The target is a DinI family protein from Aeromonas. Its binding site spans strands, loops and a helical face, mixing charged side chains with hydrophobic ones.

Target sequence: MDIQQQERQIMILRIIIDKKQKLPNGTTEALQKEAARRLLTRWPELAIDVIRGQRNDVEVKRTTAEERDAILEVVQEVWEDPDSWMPAT

Starting nanobody: QVQLQESGGGLVQAGGSLRLSCAKSGRTFMIGAMGWFRQAPGKEREFVAAIELLGGETNYADSVKGRFTILRDKGMNTAYLQMNSLEPEDTAVYYCAADQKVRGYSIDYEFWGQGTQVTVSS

The two are predicted to dock like this:
Amino acid sequence: MDIQQQERQIMILRIIIDKKQKLPNGTTEALQKEAARRLLTRWPELAIDVIRGQRNDVEVKRTTAEERDAILEVVQEVWEDPDSWMPAT
Amino acid sequence: QVQLQESGGGLVQAGGSLRLSCAKSGRTFMIGAMGWFRQAPGKEREFVAAIELLGGETNYADSVKGRFTILRDKGMNTAYLQMNSLEPEDTAVYYCAADQKVRGYSIDYEFWGQGTQVTVSS
């Protein structure tokens, strides 16, 4: 398998948090850890990245439409329960 | 893809209180900020208050500071505007707005509700 076919097989979830949003230190790391805890049992090959960027956004790459929808449903559940993962202030 | 529904408007006497609600639905995890705006007859729509959903940072127009409080629920799907010490000058249609960016005092929000009337009588 060449490098390009390997990269096309790697499923990616990228969560982008607006860099202007004021957040406790460690928030991106905590979100990555919680998303991994929720997702890697079912999708052990999923690469999960959380970064600061120009707007809130979520990108899911190299998945089927059904996998994308299932992953996004978990992301929404994590997002809607910040008490379970956000660092204390 | 994001829908906003305001509620809680109505008629109230000067000095009274009112709480507005805005529920967002759809794929809402990309929303970073929600805000309230208002428009009185013959005037331009103006900023009232905004909240950053994840971190909770708030901003207020000077005309409402100390009287209005913007809040969000634990699940970050509903924003509230608690309005205390209402004055006749607060009479307006109040609009909920949401955006993927923190907008501060800007009115350049992407998603808007239909508005709810608040009328403050003397």

All structures and effects here come from a computer model's assessment of the interface, not from experiment. Numbering runs sequentially along each chain. Mutations are always in the nanobody, and each variant is compared with the parent sequence, the best design so far.

## Variant 1

Problem: CDR1's Met30 contacts target Asp57. In CDR3, Gln100 and Lys101 lie against target Arg55, and Gln100 hydrogen-bonds to target Asn56. True or false: together, p.Met30Leu, p.Gln100Leu and p.Lys101Thr change binding very little.

Solution: False; predicted binding deteriorates sharply. No reliable pose emerges, and this variant alone cannot assign blame.

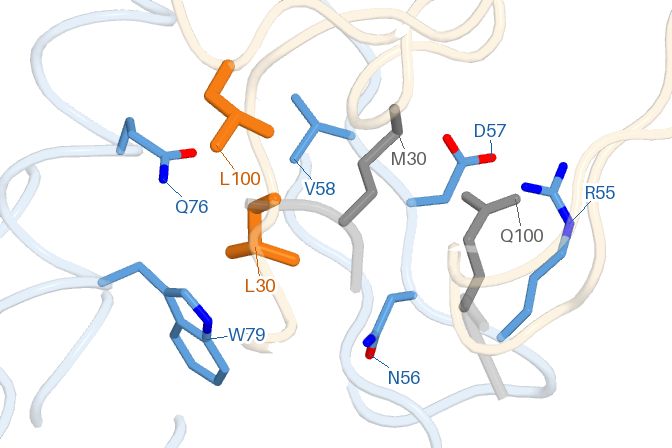
p.Met30Leu and p.Gln100Leu near target Arg55, Asn56 and Asp57, with old side chains gray, new ones orange and target residues blue. Each close-up shows one of several predicted models, with close polar atoms joined by dashes; the text counts only contacts that most of the models share.

## Variant 2

Problem: Met30 rests on target Asp57. What's the likely effect of p.Met30Leu alone?

Solution: A large predicted loss in binding, with no dependable pose. Branched leucine may fit less easily than flexible methionine.

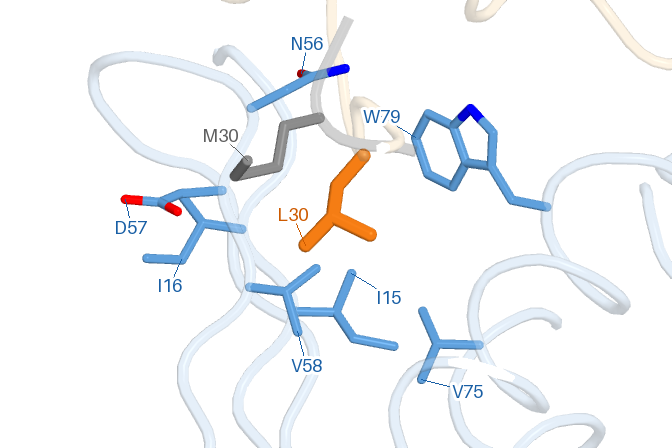
p.Met30Leu overlaid on the parent's pose, near target Asn56, Asp57 and Val58.

## Variant 3

Problem: Gln100 touches target Arg55 and bonds to the target's Asn56 backbone through both main chain and side chain. How does p.Gln100Leu alone affect the thermodynamic favourability of binding?

Solution: It goes down steeply in the prediction, and placement becomes uncertain. Leucine's side chain cannot hydrogen-bond, which probably matters at this polar edge.

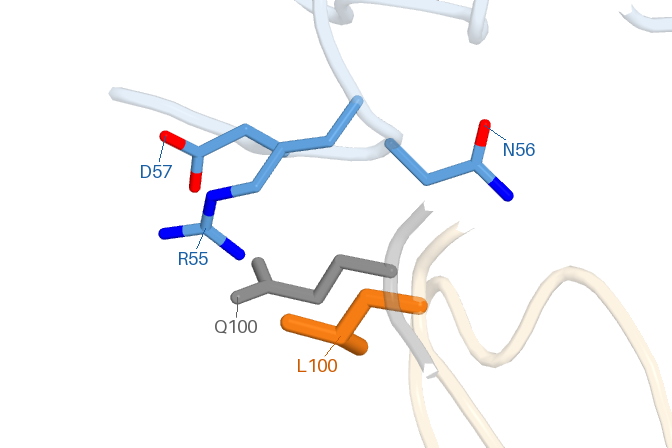
p.Gln100Leu beside target Arg55, Asn56 and Asp57.

## Variant 4

Problem: Gly32 in CDR1 only grazes target Gln21 and Asn56. Is the p.Gly32Ala variant worth pursuing?

Solution: Yes, it is predicted to bind better, and becomes the parent sequence. Ala32 nestles against both residues, suggesting its methyl fills a small gap. Framework Lys74 gains a salt bridge to target Asp83, while CDR2's Leu54 trades contact with target Trp79 for Ile17.

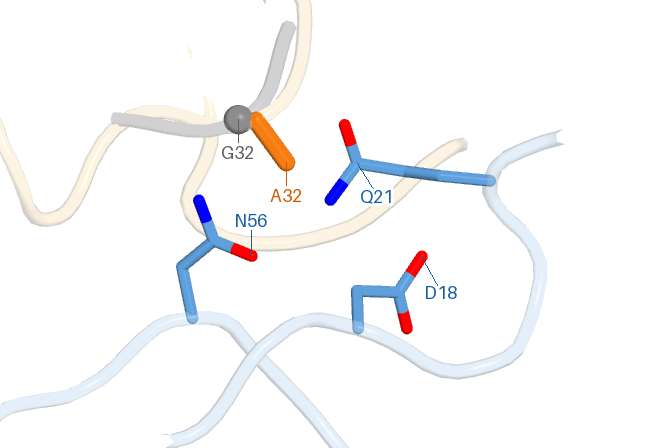
p.Gly32Ala among target Asp18, Gln21 and Asn56.

## Variant 5

Problem: CDR1's Gly26 brushes target Gln76, Ala32 contacts target Gln21 and Asn56, and CDR2's Glu52 hydrogen-bonds to the target's Lys22 backbone. Can p.Gly26Pro, p.Ala32Arg and p.Glu52Asn together be regarded as beneficial for engagement?

Solution: No, they are predicted to be strongly detrimental, leaving no credible pose. Arginine may overfill alanine's space, though either other mutation could contribute.

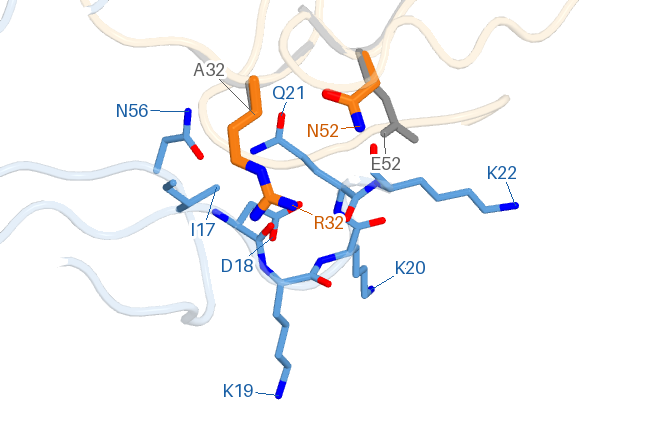
p.Ala32Arg and p.Glu52Asn overlaid on the parent's pose, near target Gln21, Lys22 and Asn56.

## Variant 6

Problem: CDR1's Phe29 lies against target Val58, Val75, Gln76 and Trp79. Met30 now only skims target Asn56 and Asp57, and Lys101 contacts target Arg55. True or false: p.Phe29Tyr, p.Met30His and p.Lys101Thr together leave binding much the same.

Solution: False; predicted binding improves, and all three enter the parent sequence. Tyr29 keeps those neighbours, adds target Leu72 and switches its backbone hydrogen bond from target Gln76 to Asn56. His30 settles against target Asp57. Thr101 hydrogen-bonds to target Asp18, which Ala32 now also touches, and removes a positive charge beside target Arg55. Any of these could help.

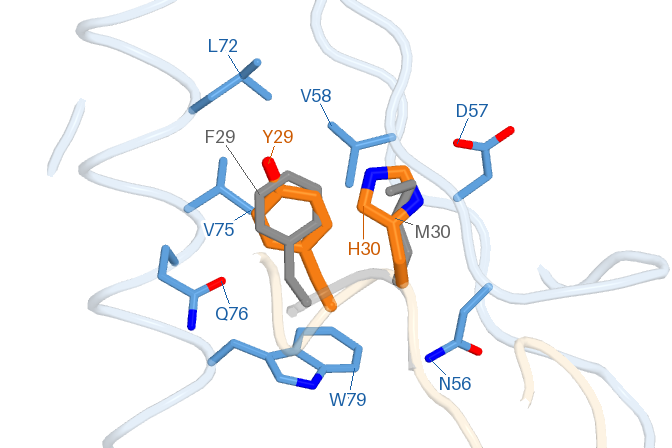
p.Phe29Tyr and p.Met30His near target Asp57, Val58, Leu72 and Trp79.

## Variant 7

Problem: Tyr29 occupies the patch around target Trp79, CDR1's Ile31 bonds through its backbone to target Asn56, and CDR2's Gly55 grazes target Gln21, Lys22 and Leu23. What's the likely effect of p.Tyr29Asn, p.Ile31Pro and p.Gly55Ala?

Solution: A large expected loss, without a trustworthy pose. Losing the aromatic ring is one plausible cause; proline's lack of a backbone NH is another.

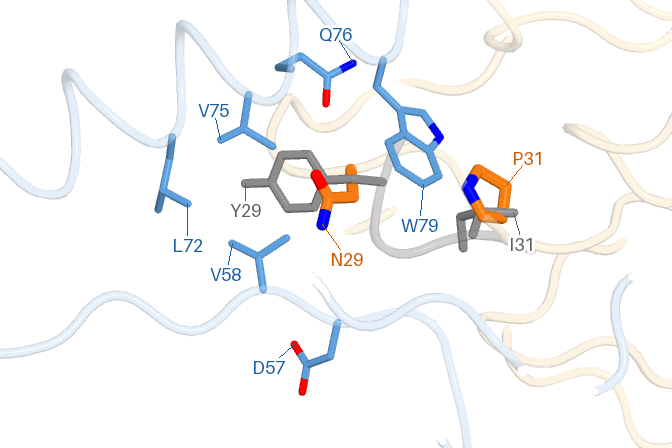
p.Tyr29Asn and p.Ile31Pro overlaid on the parent's pose, near target Val58, Val75 and Trp79.

## Variant 8

Problem: CDR1's Thr28 hydrogen-bonds to target Gln76, Ala32 contacts target Asp18, Gln21 and Asn56, and CDR2's Glu57 forms a salt bridge with target Lys22. How do p.Thr28Ile, p.Ala32Val and p.Glu57Asn affect the favourability of binding?

Solution: Computed favourability falls greatly, and the pose is unresolved. Removing a hydroxyl and a charge while crowding position 32 may all contribute.

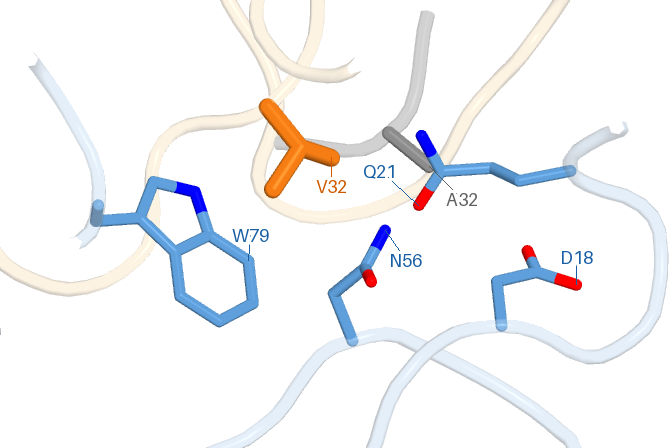
p.Ala32Val near target Asp18, Gln21, Asn56 and Trp79.

## Variant 9

Problem: Tyr29 sits by target Trp79, while Gln100 and Thr101 flank target Arg55 and hydrogen-bond to target Asn56 and Asp18, respectively. Is a variant with p.Tyr29Phe, p.Gln100Arg and p.Thr101Tyr worth pursuing?

Solution: No, it is predicted to bind far worse and finds no convincing pose. Phenylalanine served in earlier parents, so suspicion falls more on CDR3, where Arg100 could repel target Arg55 and Tyr101 adds bulk.

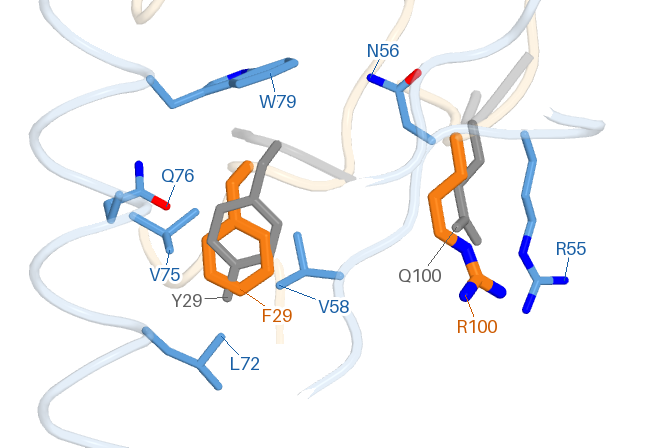
p.Tyr29Phe and p.Gln100Arg near target Arg55, Asn56 and Trp79.

## Variant 10

Problem: Thr101 hydrogen-bonds to target Asp18 and touches target Arg55. Can p.Thr101Asn be regarded as beneficial?

Solution: No, it is markedly detrimental in the model. Asn101 keeps the Arg55 contact but loses the Asp18 bond, and the backbone bonds from Tyr29 and Ile31 to target Asn56 disappear. Threonine's geometry seems to support this network in a way polarity alone cannot.

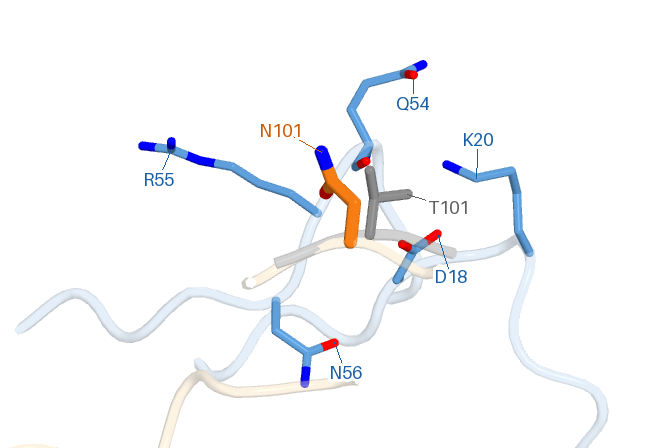
p.Thr101Asn near target Asp18, Arg55 and Asn56.

## Variant 11

Problem: Tyr29 covers the patch between target Val58 and Trp79, His30 contacts target Asp57, and Gly55 skims the target's Lys22 loop. True or false: p.Tyr29Trp, p.His30Tyr and p.Gly55Ile hardly alter binding.

Solution: False; predicted binding deteriorates greatly. Trp29 stays in the patch but loses target Val75, Tyr30 shifts to target Asn56, and Ile55 meets target Lys22. Positions 29 and 31 lose their bonds to target Asn56, and Ala32 leaves target Asp18 and Gln21, suggesting the added bulk displaces CDR1.

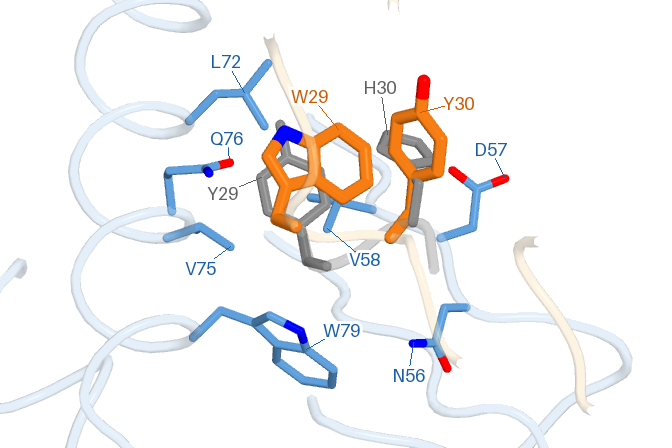
p.Tyr29Trp and p.His30Tyr near target Asn56, Asp57, Val58 and Trp79.

## Variant 12

Problem: Ala33 in CDR1 has no consistent contact with the target. What's the likely effect of p.Ala33Pro?

Solution: A large predicted loss, with no reliable placement. Contacts do not explain it; proline may distort the backbone supporting the loop.

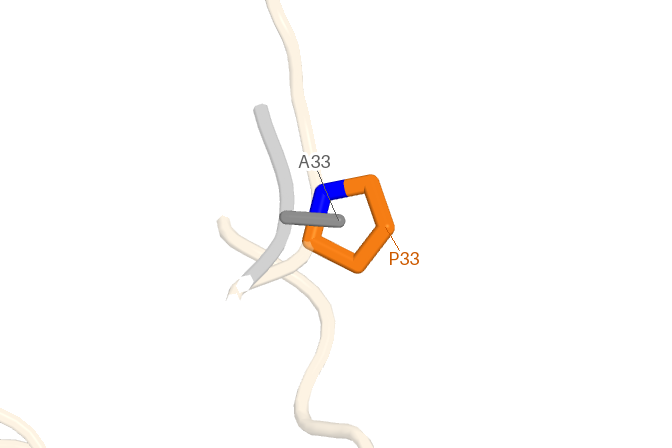
p.Ala33Pro overlaid on the parent's pose, with no target residue close enough to draw.

## Variant 13

Problem: CDR1's Arg27 touches target Leu72, Tyr29 bonds to target Asn56 from the neighbouring patch, and Glu57 pairs with target Lys22. How do p.Arg27Phe, p.Tyr29Phe and p.Glu57Tyr affect the favourability of binding?

Solution: It is predicted to drop sharply. Phe27 adds target Val58 and Gln76, while Phe29 reaches target Ile15 but loses the Asn56 bond. Tyr57 touches target Lys22 without a salt bridge. The new packing apparently cannot replace the lost polar interactions, though no mutation is isolated.

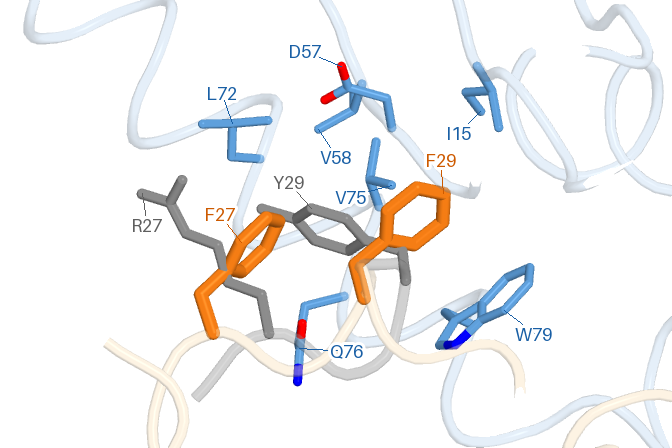
p.Arg27Phe and p.Tyr29Phe near target Ile15, Val58, Leu72 and Trp79.

## Variant 14

Problem: Ile31 hydrogen-bonds to target Asn56 through its backbone. Is p.Ile31Gln worth pursuing?

Solution: No, it is predicted to bind worse. Gln31 keeps that bond and His30 gains target Val58, but Tyr29 loses its own bond to target Asn56. Isoleucine may help hold the loop's shape.

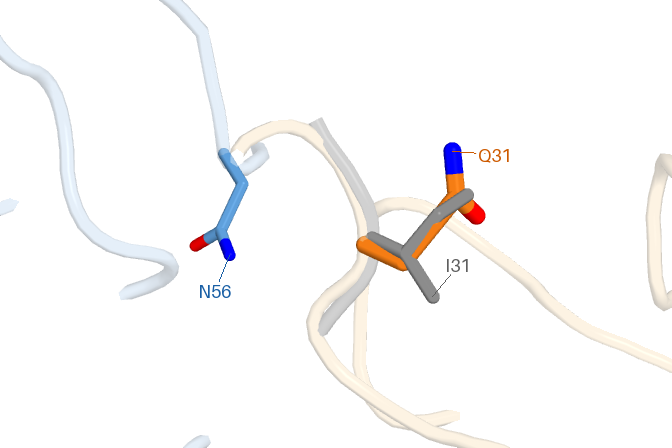
p.Ile31Gln beside target Asn56.

## Variant 15

Problem: Thr28 hydrogen-bonds to target Gln76 through both backbone and side chain. Can p.Thr28Asp be regarded as beneficial?

Solution: No, it is predicted to be detrimental. Asp28 retains both bonds but brings a negative charge close to target Glu80, so repulsion is the likely cost.

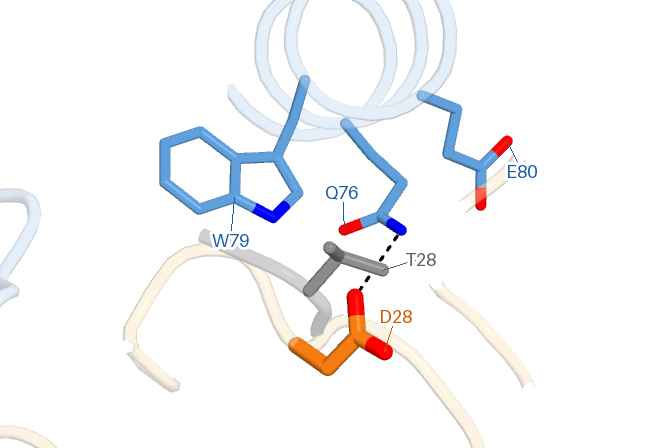
p.Thr28Asp near target Gln76, Trp79 and Glu80.

## Variant 16

Problem: Ile31 bonds to target Asn56, Ala32 sits among target Asp18, Gln21 and Asn56, and Glu52 bonds to the target's Lys22 backbone. True or false: p.Ile31Arg, p.Ala32Asp and p.Glu52Thr make little difference to binding.

Solution: False; predicted binding deteriorates severely, with no settled pose. Asp32 could repel target Asp18 and Thr52 may be too short to reach its partner, but the effects cannot be separated.

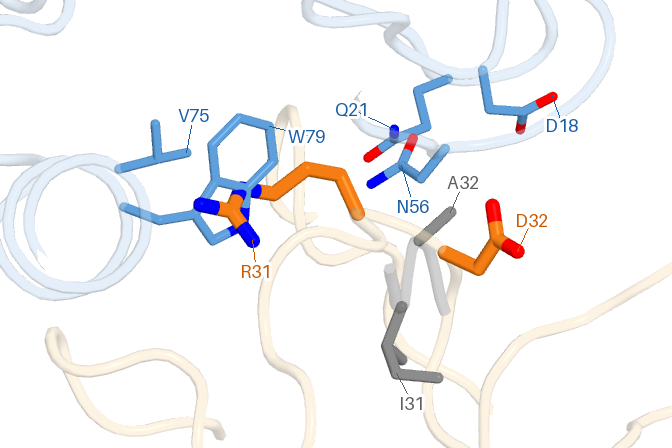
p.Ile31Arg and p.Ala32Asp overlaid on the parent's pose, near target Asp18, Gln21 and Asn56.

## What the predictions favor

The best design is variant 6, carrying p.Phe29Tyr, p.Met30His, p.Gly32Ala and p.Lys101Thr. It is predicted to bind far better than the starting nanobody, with moderate confidence in the interface.

Final sequence: QVQLQESGGGLVQAGGSLRLSCAKSGRTYHIAAMGWFRQAPGKEREFVAAIELLGGETNYADSVKGRFTILRDKGMNTAYLQMNSLEPEDTAVYYCAADQTVRGYSIDYEFWGQGTQVTVSS

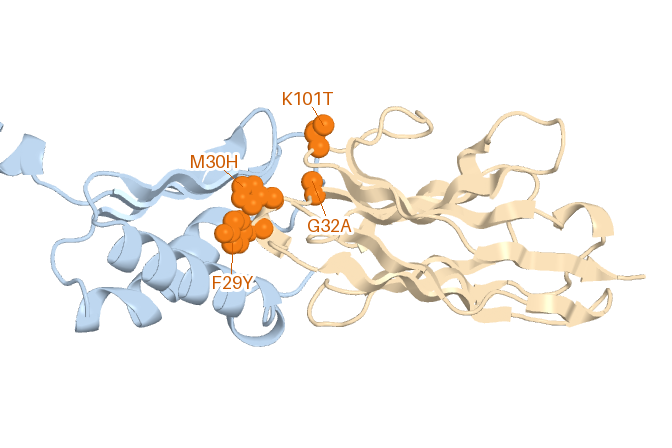
The final complex, with the target pale blue, the binder pale orange and changed side chains as orange spheres.

The predictions favor a closely fitted CDR1: an aromatic ring at 29 against target Val58, Leu72, Val75 and Trp79, and a small alanine at 32. Tyr29 and His30 do well here, although their gain is shared with Thr101. Neutral Thr28 suits target Gln76, and Ile31 appears to support the backbone bonds to target Asn56.

In CDR3, they favor Gln100 bonding to the target's Asn56 backbone and Thr101 bonding to target Asp18. In CDR2, the best design keeps Glu52 and Glu57 at target Lys22 and hydrophobic Leu54 against target Trp79 and Trp85, though none is tested alone.

The predictions argue against leucine at 30 or 100, asparagine at 101, glutamine at 31, proline at 33 and negative charge at 28. Anything larger than alanine at 32, or than glycine at 55, is also suspect, but that evidence comes only from combined mutations.